# Fitting a helical minibinder to an anti-sigma factor antagonist

The surface covered by this 66-residue minibinder combined hydrophobic side chains on helices with loops carrying phenylalanines and aspartates. It belonged to an anti-sigma factor antagonist from Kitasatospora sp. SolWspMP-SS2h.

Target sequence: MPPTAPSDPDPADALRITPLDPSGPVRVVRLEGDLDFHTAPRLQYALAAATGAGVHALVLELSELAFCDSVGLQALITACLTTGTGSIPAELAAPPTHLRHLIELSGLERLFTIHDTAPGTTA

Starting binder: SITMREVIARMVADPQEVTPEEYQAFLEADEEIEEMLADAPEDEKRYLRRVVSSDREFAREQLARQ

Predicted starting complex, target first:
């Protein structure tokens, strides 16, 4: 299978989703690039794939997320409520200032659990 | 009548529950969008314009599907 997706102009490829700690009971997944109406379905798929038996928590690390529109924010709400984690909702870590402002503009800040840094990382 | 903050909040909460009339109003709300952007810190205005542009593209797609 050719890994040529980055050279194709597919808007869904504007989001990169990278596991940072795939082996422990807390799964940390980094989102990079654009989370918008084109890419939001890829997030839902990737989170379903990242969770399973033995996962106690899912953390979305957002420090490198460059862009998020309203549909992207809706996808984050869905991840924080139920989707892809079984009974364990996702939590957000290190959202950039522009995303914090979008969350505030929405008035839905209380639907998120937000941390300054991703938990459980070690050298 | 409906504010742009309220339209954004509805799109964030559930874009499938936004009515065609609300999407159309969002696409026609140039003055209110400019007022919302003027109220934002200068370093956030470029980002918020991009958000509005992306949300408008989405709204156009929703209206095209009905």

Binding was never measured, and every structure and outcome described here was computed.

The binder's first helix lay against target Ser70, Leu73, Leu105 and Ser106. Its fourth helix ran from target His98 and His101, past Phe67 and Asp69, to Phe37. Each step made several swaps in the template, meaning the best design up to that point, and was compared with it.

## The target's helical face

Step 1, V12A+E44F, was predicted to be beneficial. Binder Val12 had touched target Ser70, Leu73, Ile77, Ser106 and Leu108, whereas the smaller alanine kept only Leu73. Binder Phe44 gave up the glutamate's hydrogen bond to target His101 but packed against both histidines and reached Leu102, while binder Leu48 gained target Leu105. Better hydrophobic burial may explain the gain, although neither swap was tested alone. Both entered the template.

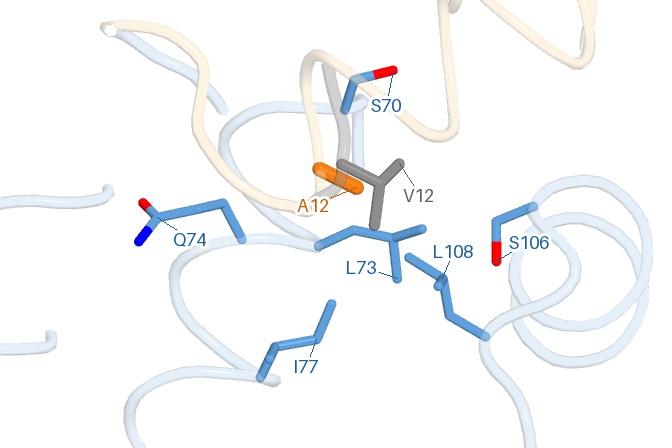
V12A beside target Ser70, Leu73 and Leu108, with the old side chain gray, the new one orange and target residues blue. These views use one predicted model apiece and draw its polar contacts as dashes; the text counts only contacts that most of the models share.

## The fourth helix and the target's loops

Step 2, A40K+Y47F, scored far below the template. Binder Tyr47 had packed against target Phe67 and His98 and hydrogen-bonded to the Cys68 backbone, while binder Ala40 sat in a loop without steady contact. Phenylalanine cannot make that bond, but the variant could not be placed reliably, so the cause remained open.

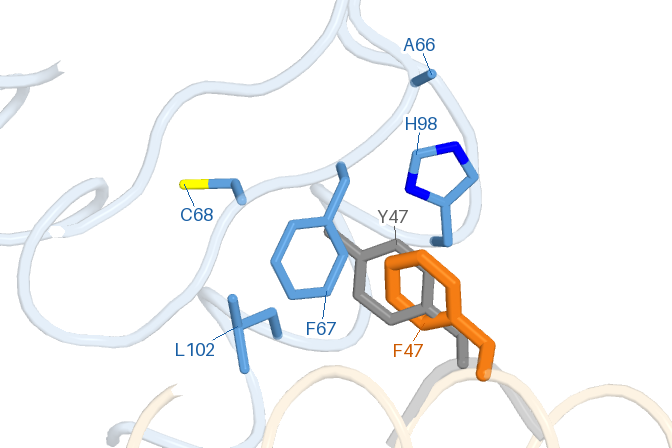
Y47F overlaid on the template's pose, near target Phe67, Cys68 and His98.

In step 3, R5I+Y47K, computed binding went down sharply. Binder Arg5, on the first helix, had packed against target Leu105 and bonded to its backbone. Isoleucine cannot supply that bond, and lysine at binder position 47 replaced an aromatic ring with a flexible, charged chain. Either could have mattered, as no dependable complex emerged to distinguish them.

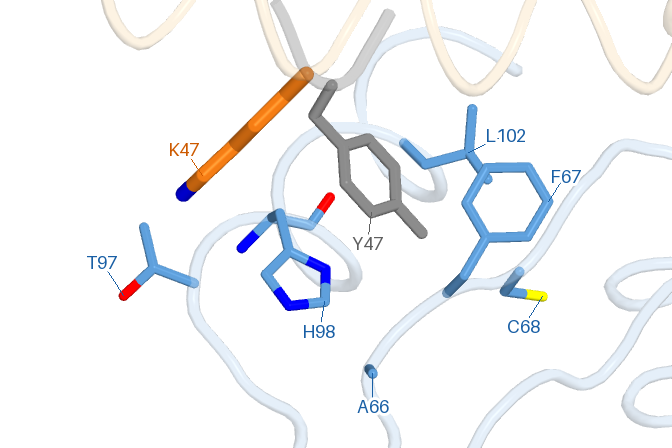
Y47K on the template's pose, beside target Phe67, His98 and Leu102.

Step 4, P15N+F44I+R50N+E57T, came out far behind in the prediction. Binder Pro15 had touched target Gln74, binder Arg50 had formed a salt bridge with target Asp34, and binder Glu57 had rested on target Phe37. Changing these along with the binder's Phe44 ring may have loosened several patches at once, though the resulting pose was uncertain.

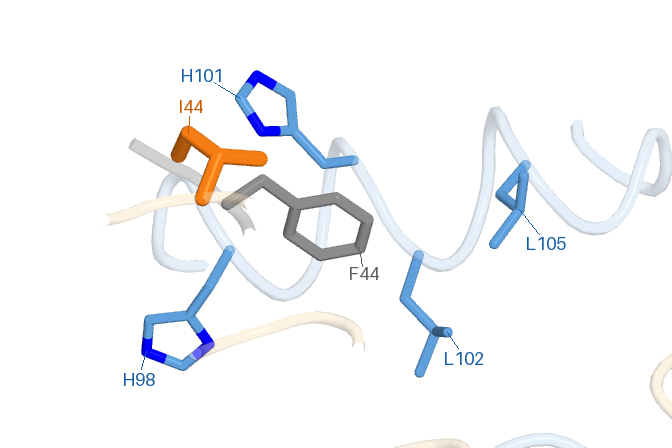
F44I on the template's pose, facing target His98, His101 and Leu102.

With R50Q+D55T in step 5, predicted affinity decreased greatly. Binder Asp55 had hydrogen-bonded to both the backbone and side chain of target Ser70, despite the like charge of nearby Asp69. Threonine would ease that repulsion but might disrupt the bonds, and glutamine could not retain the salt bridge of binder Arg50. No reliable pose was available to check this.

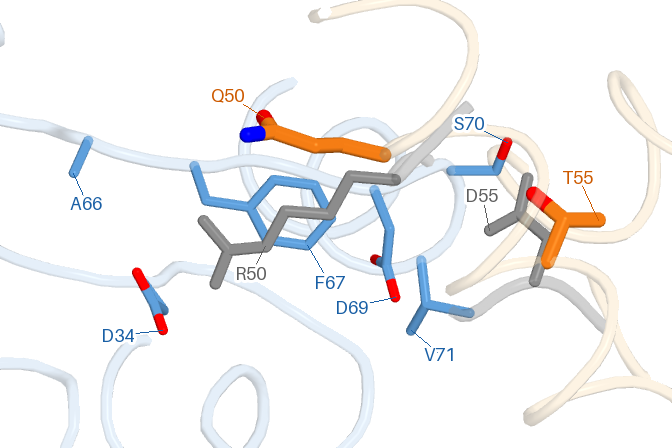
D55T and R50Q on the template's pose, with target Asp34, Asp69 and Ser70.

Step 6, R5L+Y47Q, was predicted to be strongly deleterious, and the binder found no convincing placement. Unlike the earlier lysine, glutamine carried no charge. This suggested that the shared problem was loss of the ring against target Phe67, of the arginine's bond to target Leu105, or of both.

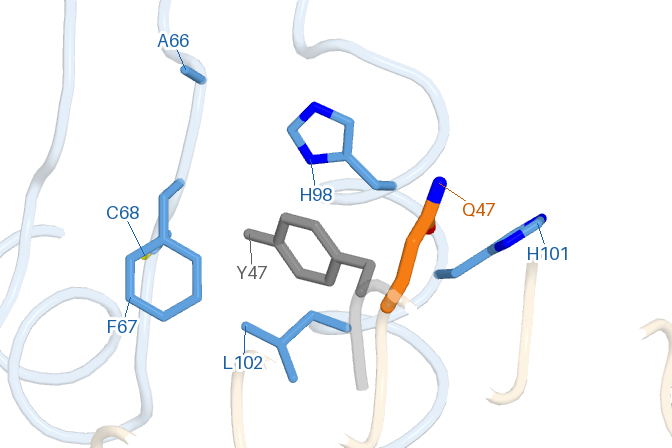
Y47Q overlaid on the template's pose, among target Phe67, Cys68 and His98.

Step 7, R5Y+F44Y+V51S+F58H, scored far below the template. Binder Tyr5 lost the backbone bond to target Leu105. Binder Tyr44 and Ser51 gained bonds to the backbones of target His98 and Cys68, respectively, but both left Leu102. Binder His58 and Glu57 no longer touched target Phe37, and binder Leu48 left target Leu105. The new hydrogen bonds apparently did not compensate for the lost hydrophobic packing.

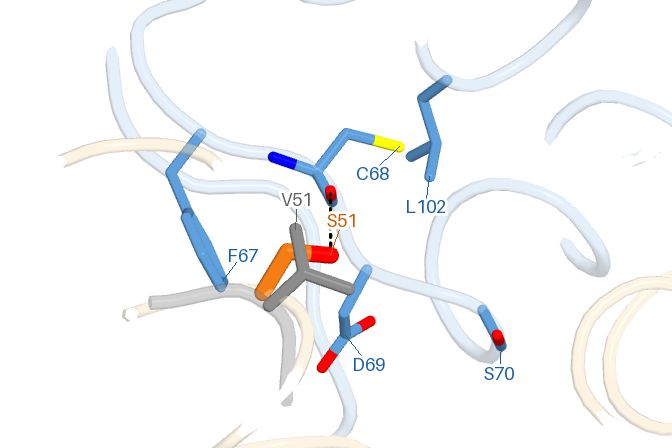
V51S beside target Phe67, Cys68 and Leu102.

For step 8, A12I+F44Y+R50I+V51Y, computed binding went down steeply. Binder Val51 had nestled among target Phe67, Asp69 and Leu102, where tyrosine may have been too bulky. The binder also grew at positions 12 and 44 and lost its Arg50 charge, and without a trustworthy pose these effects could not be separated.

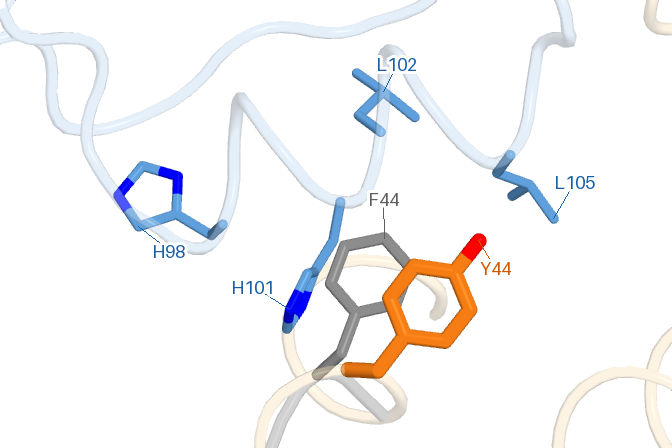
F44Y on the template's pose, near target His98, His101 and Leu102.

Step 9, A12Y+R50L+S54I+E57V, also came out far behind, with no settled pose. Binder Ser54 had hydrogen-bonded to target Asp69, and binder Arg50 had paired with target Asp34. Their hydrophobic replacements may have left both carboxylates without partners, while tyrosine may have crowded target Leu73.

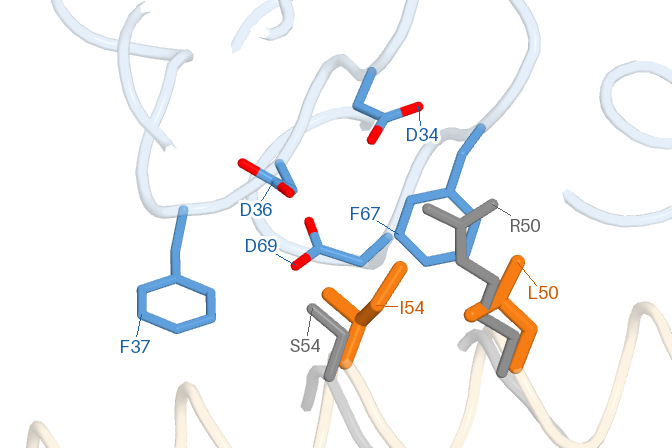
S54I and R50L on the template's pose, facing target Asp34, Phe67 and Asp69.

Step 10, Y47E+D55E, brought a large decrease in predicted affinity. It put an acid in place of the ring beside target Phe67 and lengthened the side chain that had bonded to target Ser70. Lost packing and altered bond geometry were both plausible causes, but the binder's position was unresolved.

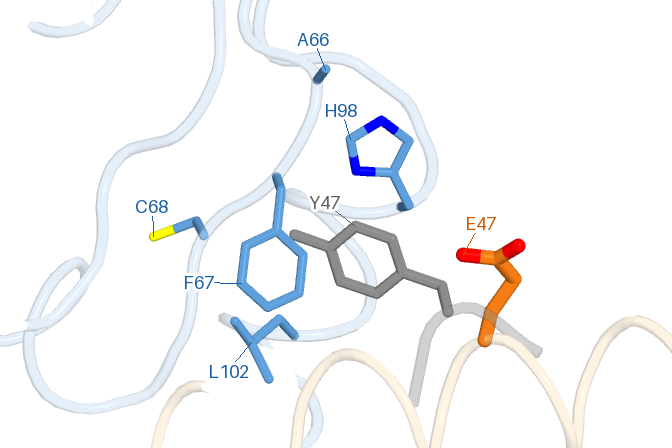
Y47E overlaid on the template's pose, beside target Phe67, Cys68 and His98.

## The first helix and neighboring contacts

Step 11, I8V+A12V, scored below the template. Binder Ile8 had packed against target Leu102, Leu105 and Ser106, but the shorter valine only grazed Ser70. Binder Val12 regained target Ser70 and Leu108, while binder Met11 lost its hold on that serine. Added packing at position 12 apparently did not offset the losses nearby.

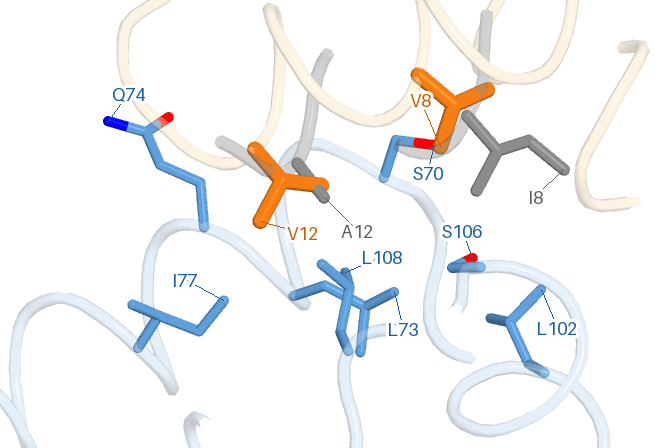
A12V and I8V among target Ser70, Leu73, Leu102 and Ser106.

Step 12, A13E+D43A, was predicted to be neutral. Binder Ala13 had only brushed target Gln74 and Leu108, and the longer glutamate packed against that leucine. Binder position 43 made no lasting contact in either form. The added contact brought no evident benefit, and neither swap was kept.

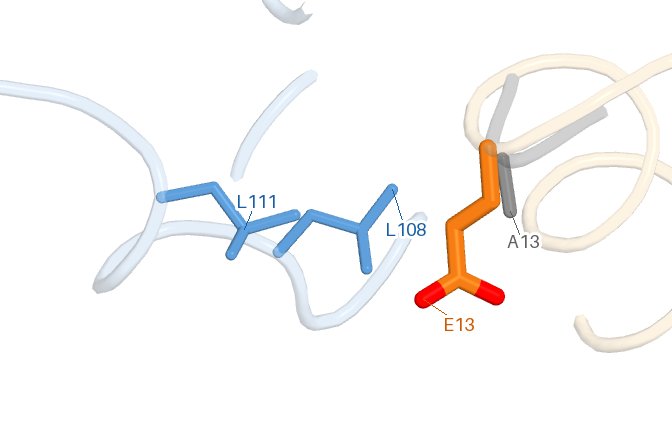
A13E beside target Leu108 and Leu111.

Step 13, A9V+A13E+F44V+R50K, came out about level in the prediction. Binder Val9 kept target Ser106, and binder Glu13 again reached target Leu108. Binder Val44 held only target His101, and binder Lys50 kept target Phe67 without the salt bridge. Binder Met11 and Val51 lost target Ser70 and Leu102, respectively. The lost contacts were therefore either dispensable or compensated for. The template stayed unchanged.

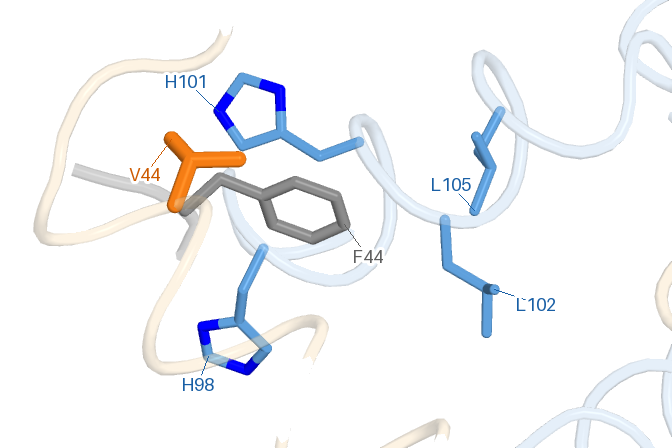
F44V near target His98, His101 and Leu102.

With A12M+F58E in step 14, computed binding went down greatly. Binder Met12 spread beyond target Leu73 to Ser70, Gln74, Ser106 and Leu108, while binder Met11 lost that Ser70 contact. On the fourth helix, binder Glu58 kept target Phe37 but lost Val71. Crowding by methionine, or a charge on a hydrophobic patch, could explain the result.

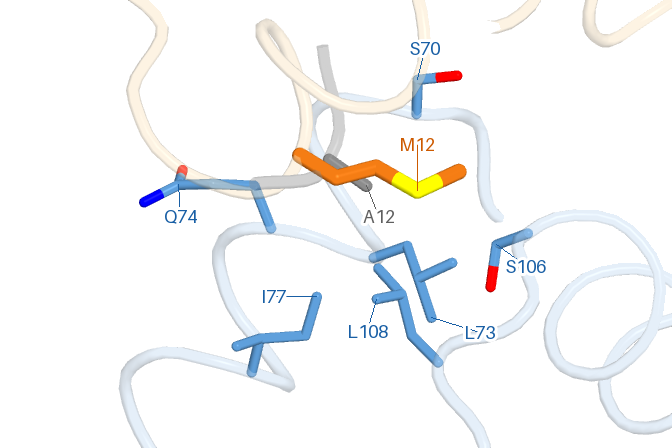
A12M among target Ser70, Leu73, Gln74 and Leu108.

Step 15, M11I+P20A+E31D+Y47F, increased predicted affinity, and all four swaps entered the template. Binder Ile11 kept target Ser70 and added Val71. Binder Phe47 lost the bond to target Cys68 but retained Phe67 and His98 and gained Leu102. Binder positions 20 and 31, on the second and third helices, made no steady contact. Added hydrophobic packing was a plausible explanation, though no swap was isolated. The tyrosine hydroxyl was evidently dispensable here, which cast suspicion on A40K in step 2.

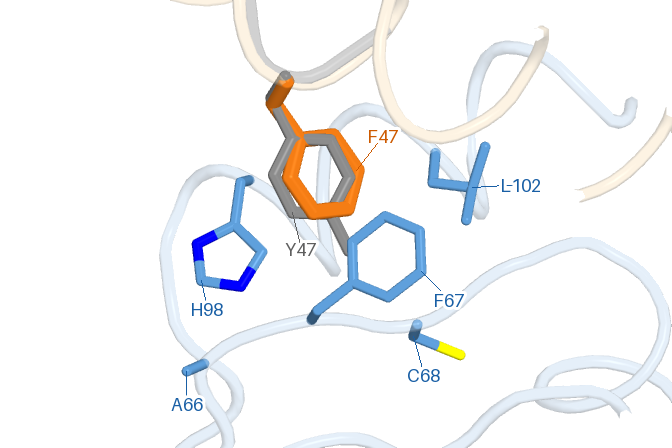
Y47F beside target Phe67, Cys68, His98 and Leu102.

Step 16, M4F+A9Y+A12M+D55L, scored far below the new template and gave no reliable complex. Binder Met4 had lacked steady contact, but binder Ala9 and Ala12 had lain against target Ser106 and Leu73, where large replacements may have fitted poorly. Leucine also could not reproduce the aspartate's hydrogen bonds to target Ser70.

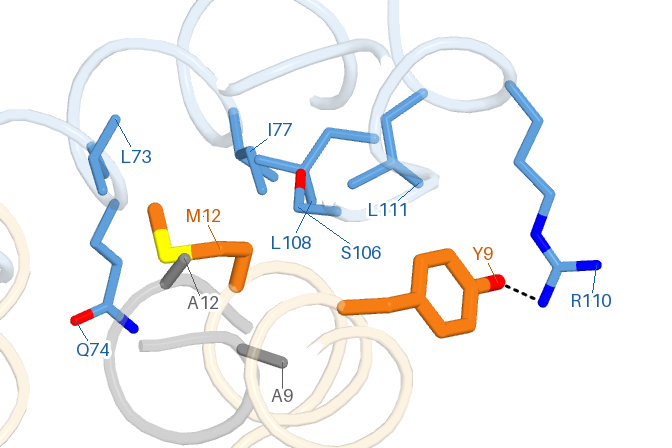
A12M and A9Y on the template's pose, near target Leu73, Ser106 and Leu108.

Step 17, I8L+A40K, was predicted to be strongly deleterious. Binder Ile8 had packed against target Ser106, whereas leucine, branched differently, merely brushed Ser70, Leu105 and Ser106. Binder Ala12 gained target Ser70, and binder Phe44 lost target Leu102. Poorer fit may have contributed, but so might the loop lysine, despite having no steady target contact.

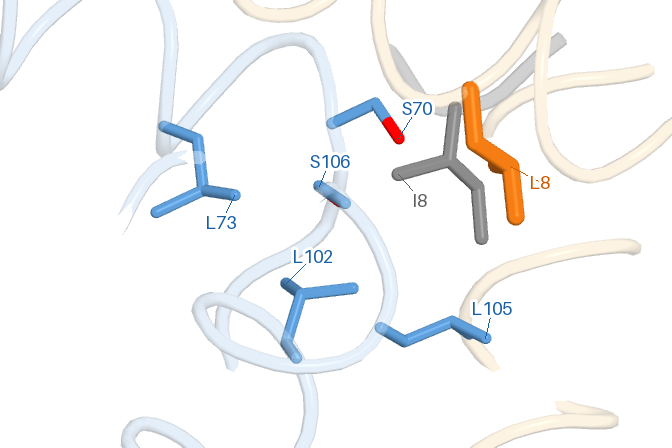
I8L facing target Ser70, Leu105 and Ser106.

Step 18, M4L+A40K, came out far behind in the prediction. Neither binder position steadily touched the target before or after, so contacts did not explain the loss. Every variant carrying A40K fared badly, suggesting an effect on the binder's own loop, although that swap was never tested alone.

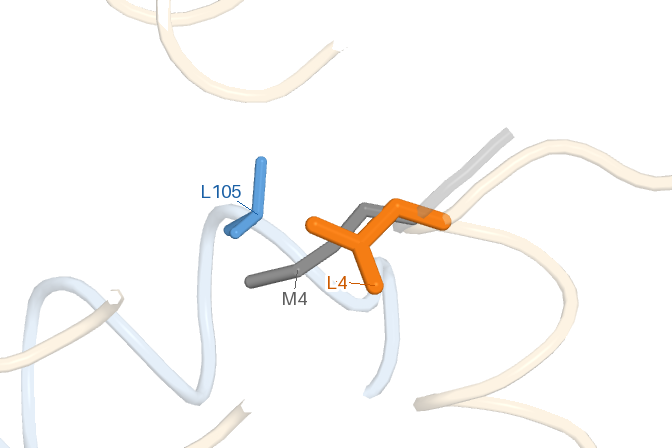
M4L shown with target Leu105.

## The interface as a whole

The best design was the template from step 15, which scored far above the start and carried M11I+V12A+P20A+E31D+E44F+Y47F.

Final binder: SITMREVIARIAADPQEVTAEEYQAFLEADDEIEEMLADAPEDFKRFLRRVVSSDREFAREQLARQ

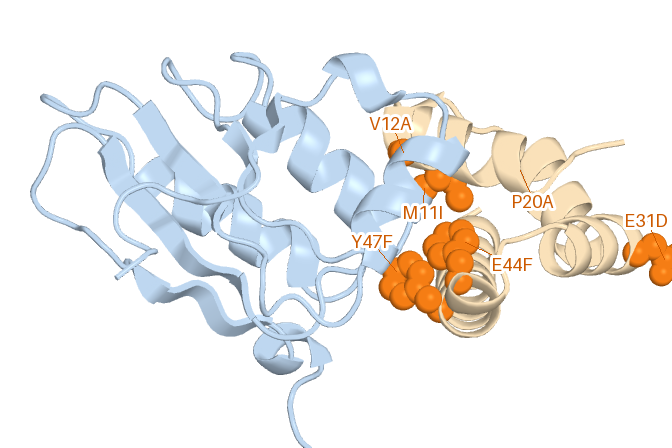
The final complex, with the target pale blue, the binder pale orange and side chains that differ from the start as orange spheres.

The predictions favored a hydrophobic face on the binder's fourth helix: Phe44, Phe47 and Val51 around target Leu102 and neighboring Phe67 and His98, and binder Phe58 over target Phe37 and Val71. All well-scoring designs kept rings at binder positions 47 and 58, whereas position 44 tolerated valine in one combination. They also kept the short polar binder residues Ser54 and Asp55, bonded to target Asp69 and Ser70, and a positive charge at binder position 50.

On the first helix, the favored set was binder Arg5 against target Leu105, isoleucines at binder positions 8 and 11, and small residues at 9 and 12. The predictions argued against bulk at binder positions 12 and 51, polar replacements at 47, 51 and 58, and lysine at 40. Because swaps always came in groups, each of these preferences remained an inference.